# Reading a nanobody interface with RsfS

The target was ribosomal silencing factor RsfS from Chrysiogenaceae.

Target sequence: MKSSELLERIHQLADEKHAADVKALELAGVSSFADYFYICTAQSARQAQAIADHIRETVKKEAGVSVLGAEGYDTGEWVLLDFGDIIVHIFSPQLREYYRLESLWEGAPEVNFEVSSSEHRQDPQ

Starting nanobody, numbered sequentially rather than by an antibody scheme: QVQLQESGGGLVQAGGSLRLSCAASGTISSFYFVGWYRQAPGKERELVAGIIRGVPPGYADSVKSRFTISRDNAKNTVYLQMNSLKPEDTAVYYCAAFSRRNLSLAYWGQGTQVTVSS

Predicted structure:
């Protein structure tokens, strides 16, 4: 599975648990670094844990990819899932605003997602 | 407990350079994030530059190409090389670090004053 396809799947899974204020940044250019940041907000520690569980468990089941590292789960204030090529950050609103870490890569290309739910567009006949 | 100590601030003319240092009492390579914030009088603290493990160094747009962050794990020190300084860079500069063990626990230095005269 390409890292871009994994990123798309991670977003779908986060969205299913109602992750807010999503920002995905392409960090490309250096082979020894991650390819993407995926950054979102959870409104509670419980929600942050639910997002993290859903991503970690589903990615393992579907793609056979285990996290290389996970941090912050117990507090749920800032949860980190390190997949190597993709680093997932789940922030409380307070810590996201306090630290503003994504501002350091504001010039990086943003990845845009379509809604992961099945969407039927009415085509005129 | 980790303590951070900044040094290298001072008065410099516009267009000049300074190098800030942040010496840590703990092992700097064990932190997830190390970086520099700054706060000018009457303004909110802003993030200037940072190093996250496994990621290229990042910079605020206002300092991009002029500032360079680096670290020396053997000396347990983080540096901020500041070139082409402008009066708007005048601020107290703070070193910060976030532990991998507890990302919500930040360590801050006391700050070092940088003043850029026109």
């Amino acid at each position: 599975m390409k890292s871009s396809e994994l990123l798309e799947r991670i977003h779908q899974l986060a969205d299913e648990k109602h992750a807010a204020d999503v920002k995905a940044l392409e960090l490309a250019g250096v082979s020894s670094f991650a390819d993407y940041f995926y950054i979102c907000t959870a409104q509670s520690a419980r929600q942050a844990q639910a997002i993290a569980d859903h991503i970690r468990e589903t990615v393992k089941k579907e793609a056979g990819v285990s996290v290389l590292g996970a941090e912050g789960y117990d507090t749920g204030e800032w949860v980190l899932l390190d997949f190597g090529d993709i680093i997932v950050h789940i922030f409380s609103p307070q810590l996201r605003e306090y630290y503003r870490l994504e501002s350091l890569w504001e010039g990086a290309p943003e990845v845009n997602f379509e809604v992961s739910s099945s969407e039927h567009r009415q085509d005129p006949q | 407990q980790v303590q951070l100590q900044e040094s290298g601030g001072g008065l410099v003319q516009a267009g000049g350079s300074l190098r800030l240092s942040c010496a840590a009492s703990g092992t700097i390579s064990s932190f997830y994030f190390v970086g520099w914030y700054r706060q000018a009088p009457g303004k909110e603290r802003e993030l200037v530059a940072g190093i996250i493990r496994g990621v290229p160094p990042g910079y605020a747009d206002s300092v991009k190409s002029r500032f360079t962050i680096s670290r020396d794990n053997a000396k347990n020190t983080v540096y901020l090389q500041m070139n082409s300084l402008k009066p708007e860079d005048t601020a107290v500069y703070y070193c910060a670090a976030f532990s991998r063990r507890n990302l919500s626990l930040a360590y801050w230095g006391q700050g070092t004053q940088v003043t850029v005269s026109s």

All structures and binding effects here are model predictions, and experiments might show something different.

## CDR3, CDR2 and their neighbours

With S to G at position 99 of the binder, predicted binding held steady. Neither residue made a stable target contact from this CDR3 site, so there was apparently little to lose. The parent sequence, meaning the best design so far, remained the starting nanobody.

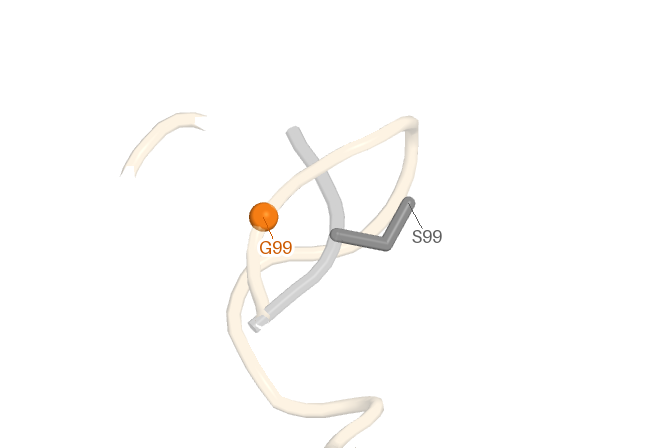
S to G at position 99, with the old side chain gray and the new orange; target residues, blue in close-ups, are too distant to appear here. Only one of the repeated predictions is pictured each time, with dashes for its possible hydrogen bonds; some don't hold up in repeat predictions, and the text doesn't count them.

Once G to Y at position 54 was made, the binder was predicted to grip more loosely than the parent sequence. This CDR2 glycine had formed a backbone-to-backbone hydrogen bond with target A34. Tyrosine lost that bond and only grazed target F33, A34 and D82, while binder V55 left target L27. The ring probably kept the two backbones apart.

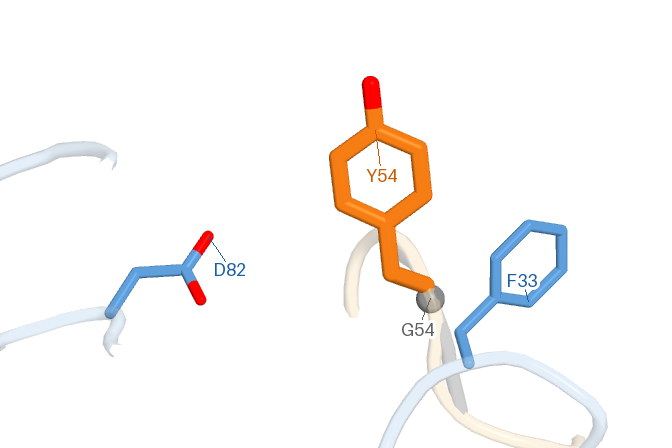
G to Y at position 54, beside target F33 and D82.

Predicted affinity after I to L at position 52, R to K at position 53 and S to G at position 104 stood level with that of the parent sequence. Binder L52 reached target F37 as well as W105, and K53 found no lasting partner. G104 exchanged contact with target E77 for a backbone hydrogen bond to target Y99. Losses at binder Y32 and V55 may have offset these gains, and nothing was carried forward.

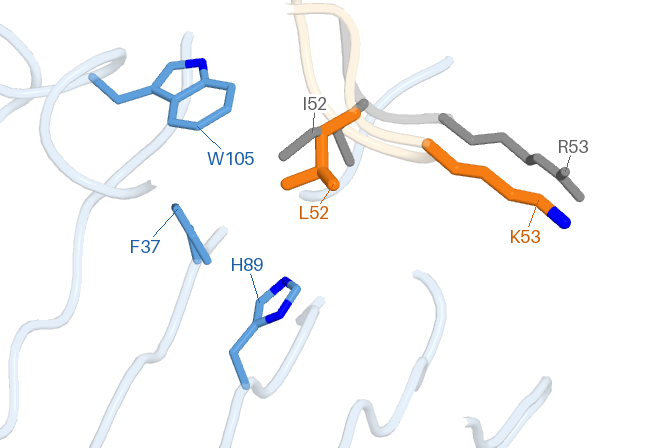
I to L at position 52 and R to K at position 53, with target F37, H89 and W105.

With Y to V at position 32, V to W at position 55 and G to W at position 58, modelled binding weakened sharply. Binder Y32 had rested against target W78, L80 and H89, and V55 against target L27, F37 and W105. The variant could not be placed reliably on the target. Crowding by two tryptophans is plausible, but no single substitution could be blamed.

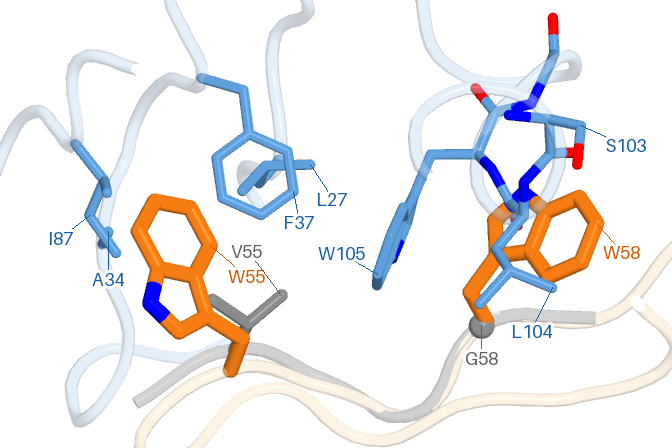
V to W at position 55 and G to W at position 58, overlaid on the earlier pose near target L27, F37, L104 and W105.

Once S to L at position 104 was made, the expected grip was looser than that of the parent sequence. Serine had hydrogen-bonded to target E77, whereas leucine lay against target T75, E77 and L95. The extra packing apparently did not repay the loss of a polar bond that nothing replaced.

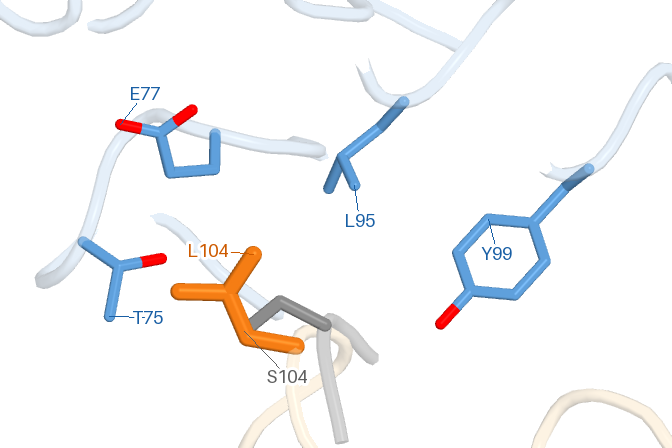
S to L at position 104, among target T75, E77, L95 and Y99.

Computed affinity after F to Y at position 33, P to Y at position 57 and S to Y at position 104 stood far below that of the parent sequence. The original residues had met target L101, W105 (only lightly) and E77, respectively. No trustworthy arrangement emerged for the variant, so its contacts could not explain the drop.

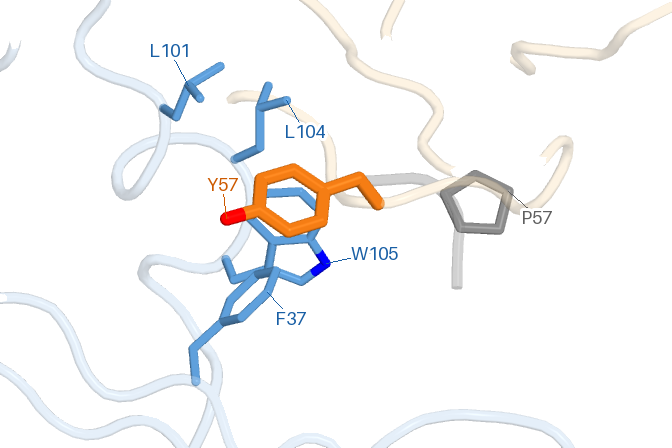
P to Y at position 57, overlaid on the earlier pose beside target F37, L101, L104 and W105.

With S to P at position 104, predicted binding stayed about the same. Proline gave up the bond to target E77 and touched the same residues as leucine had, but its backbone hydrogen-bonded to target Y99. Binder R45 also gained a hydrogen bond to target Y98, and binder R100 a salt bridge to target D82, although binder Y32 left target W78. The exchanges seemed to cancel, and the parent sequence stayed.

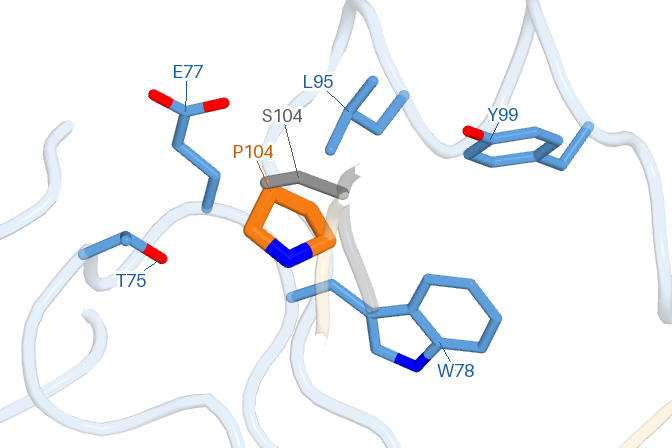
S to P at position 104, with target T75, E77, W78, L95 and Y99.

## Around target E71 and W78

Once R to P at position 100 was made, the binder was predicted to grip more tightly than the parent sequence. Arginine had formed a salt bridge with target E71. Proline still lay against E71 and added target W78, while binder R53 took over the salt bridge. A compact ring against tryptophan, perhaps also stiffening CDR3, seemed to outweigh the contacts lost by binder S104 and A106. This variant became the parent sequence.

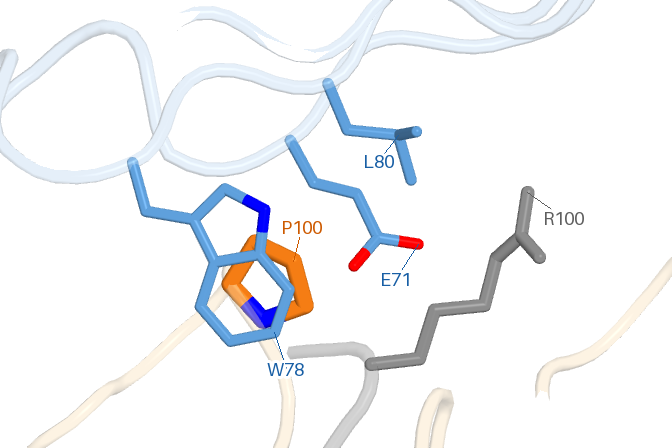
R to P at position 100, with the old binder overlaid on the new pose near target E71, W78 and L80.

Modelled affinity after Y to F at position 32 stood below that of the parent sequence. This CDR1 ring still met target W78, L80 and H89, but the hydrogen bond to H89 vanished with the hydroxyl. An aromatic residue here apparently benefited from that polar anchor.

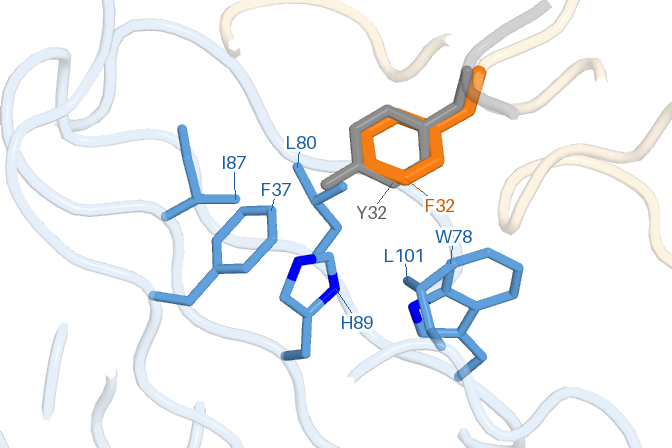
Y to F at position 32, facing target W78, L80 and H89.

With S to G at position 99, S to G at position 104 and L to E at position 105, predicted binding improved. None of these positions had held a stable target contact in the parent sequence, and afterwards only G99 brushed target W78. The gains appeared elsewhere, as binder R45 settled against target Y98 and binder L103 against target L95. This suggested an adjustment of the loop, though no one substitution could take the credit. All three were carried forward.

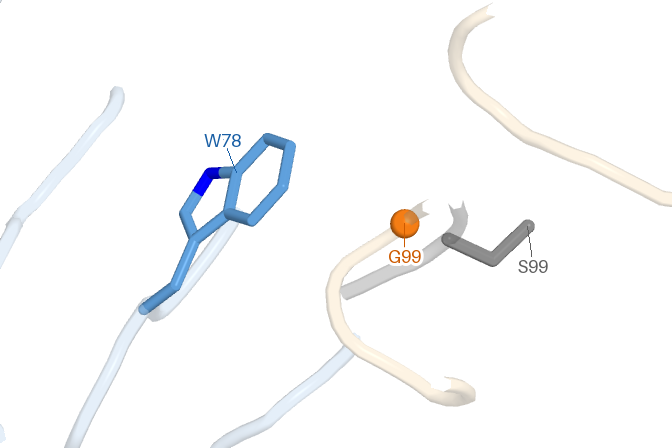
S to G at position 99, near target W78.

Once G to T at position 99 was made, the computed grip loosened relative to the parent sequence. Where glycine had skimmed target W78, threonine hydrogen-bonded to target E71. A new bond need not be a net gain, and the branched side chain may have strained the loop.

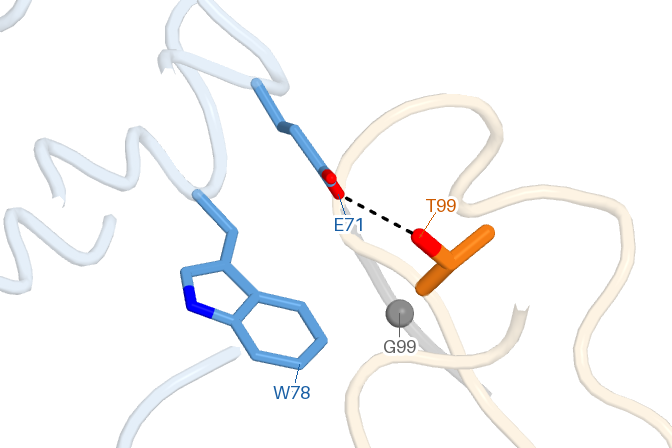
G to T at position 99, with target E71 and W78.

## The hydrophobic patch at target L101, L104 and W105

Predicted affinity after I to Y at position 52 fell far below that of the parent sequence. Isoleucine had sat against target L101 and W105. Tyrosine also reached target F37, I87 and H89, hydrogen-bonding to the last, but the binder shifted and its Y32 lost target W78 and H89. The larger residue seemed to compete with an existing anchor.

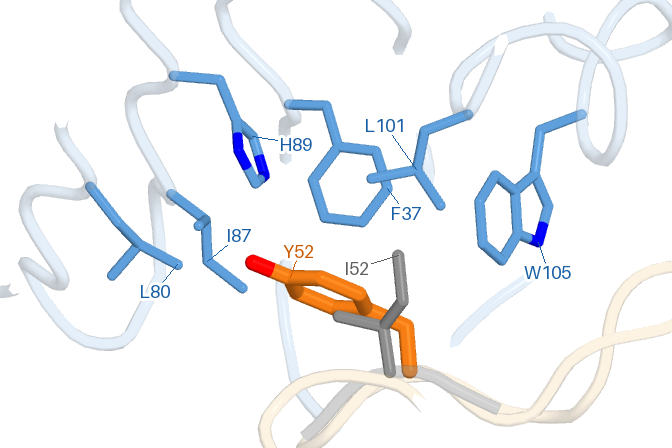
I to Y at position 52, among target F37, I87, H89, L101 and W105.

With F to Y at position 33, this time alone, modelled binding weakened greatly. Both rings contacted target L101. Binder V55 lost target L27 while binder P56 and W108 gained contacts, which hardly explained so large a drop. One possible cause was the cost of burying a hydroxyl beside leucines.

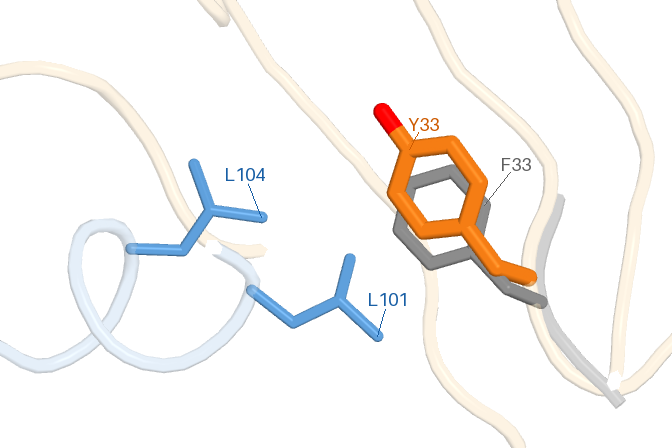
F to Y at position 33, beside target L101 and L104.

Once G to A at position 58 was made, the binder was expected to hold the target more tightly than the parent sequence did. Glycine had scarcely reached target L104 and W105, whereas alanine nestled against both, its methyl probably filling a small hydrophobic gap. Binder V55, D61 and W108 gained contacts with target F37, G107 and Y98, respectively, although binder R45 lost its packing and Y59 its backbone hydrogen bond. The alanine joined the parent sequence.

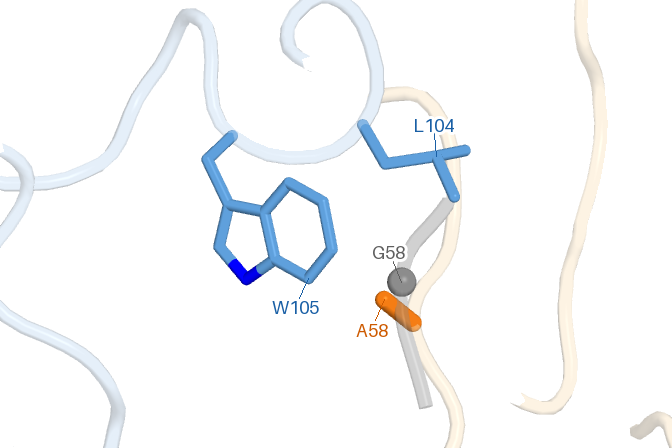
G to A at position 58, with target L104 and W105.

## CDR1 and CDR3 facing the target's strands

Computed affinity after Y to D at position 32 stood level with that of the parent sequence. Aspartate kept only target L80 of tyrosine's partners and brought a negative charge close to target E71. Binder R53, however, gained packing against target L80 and D82 and a salt bridge with D82. That compensation, not seen with phenylalanine, may explain the tolerance. The tyrosine was retained.

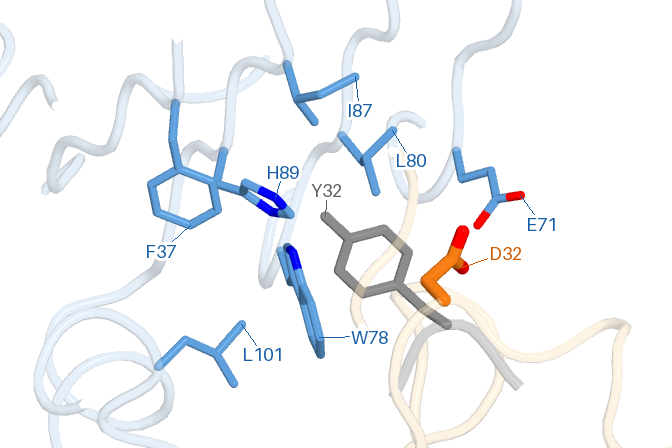
Y to D at position 32, near target E71, W78, L80 and H89.

With G to Y at position 99, predicted binding weakened. Tyrosine made only glancing contact with target W78, as glycine had, and binder I52 gained target F37. The contacts did not account for the decline.

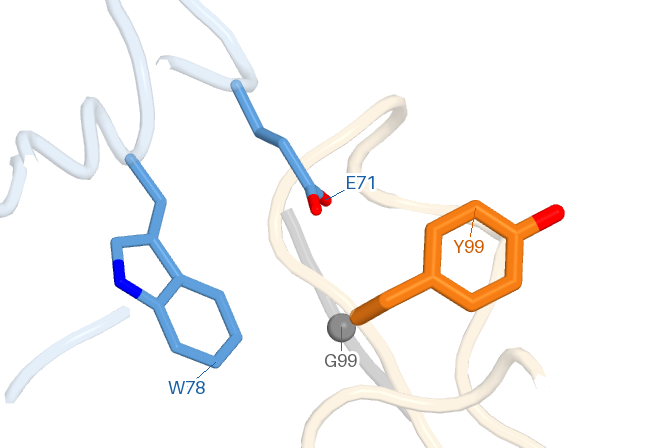
G to Y at position 99, beside target E71 and W78.

Once G to L at position 99 was made, the modelled grip was far looser than that of the parent sequence. Leucine merely grazed target E71 and W78, while binder D61 lost its bond to target G107 and binder L103 left target L95. Together with the earlier steps, this suggested that the loop accommodated only very small residues here.

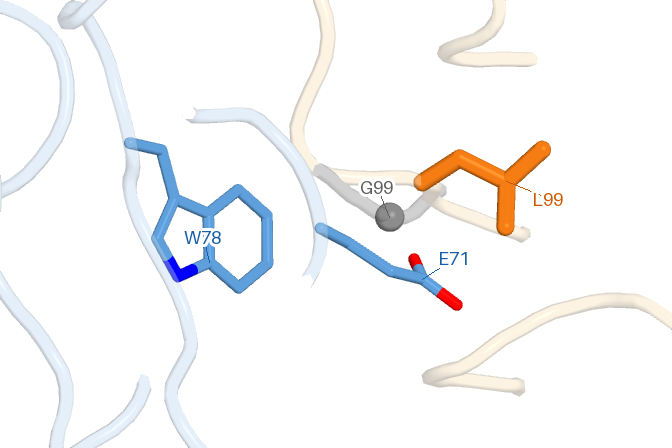
G to L at position 99, with target E71 and W78.

## The whole interface

The best design combined G to A at position 58, S to G at position 99, R to P at position 100, S to G at position 104 and L to E at position 105. It was predicted to bind far better than the starting nanobody, with a confidently modelled interface.

Final sequence: QVQLQESGGGLVQAGGSLRLSCAASGTISSFYFVGWYRQAPGKERELVAGIIRGVPPAYADSVKSRFTISRDNAKNTVYLQMNSLKPEDTAVYYCAAFGPRNLGEAYWGQGTQVTVSS

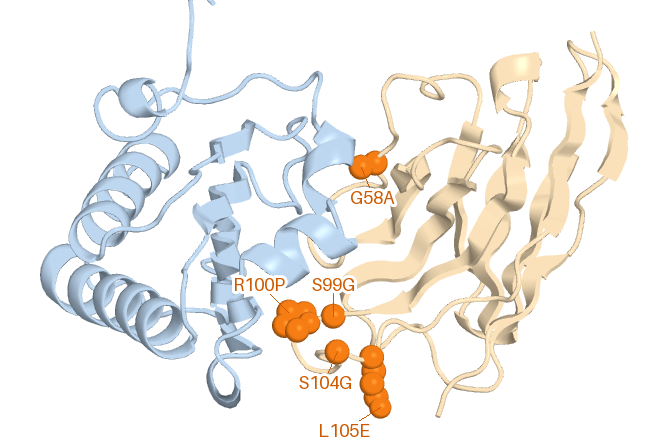
The final complex, with the target pale blue, the binder pale orange and side chains that differ from the start as orange spheres.

The predictions favored closely fitted nonpolar side chains against target L101, L104 and W105, supplied by binder F33, L47, I52 and A58. Around target W78 they favored proline at position 100, alongside binder F98 and L103, with R53 pairing with target E71. Tyrosine at position 32 was preferred to phenylalanine, although aspartate was tolerated. Glycine suited position 54, where the backbones met, and glycine or serine suited position 99. The binder's framework residues Y37, R45 and W108, never varied, hydrogen-bonded to target Y98 and Y99.

The predictions argued against tyrosine at binder positions 33, 52 and 54, leucine at 104, and larger residues at 99. Overall, they favored small adjustments to the fit over added bulk.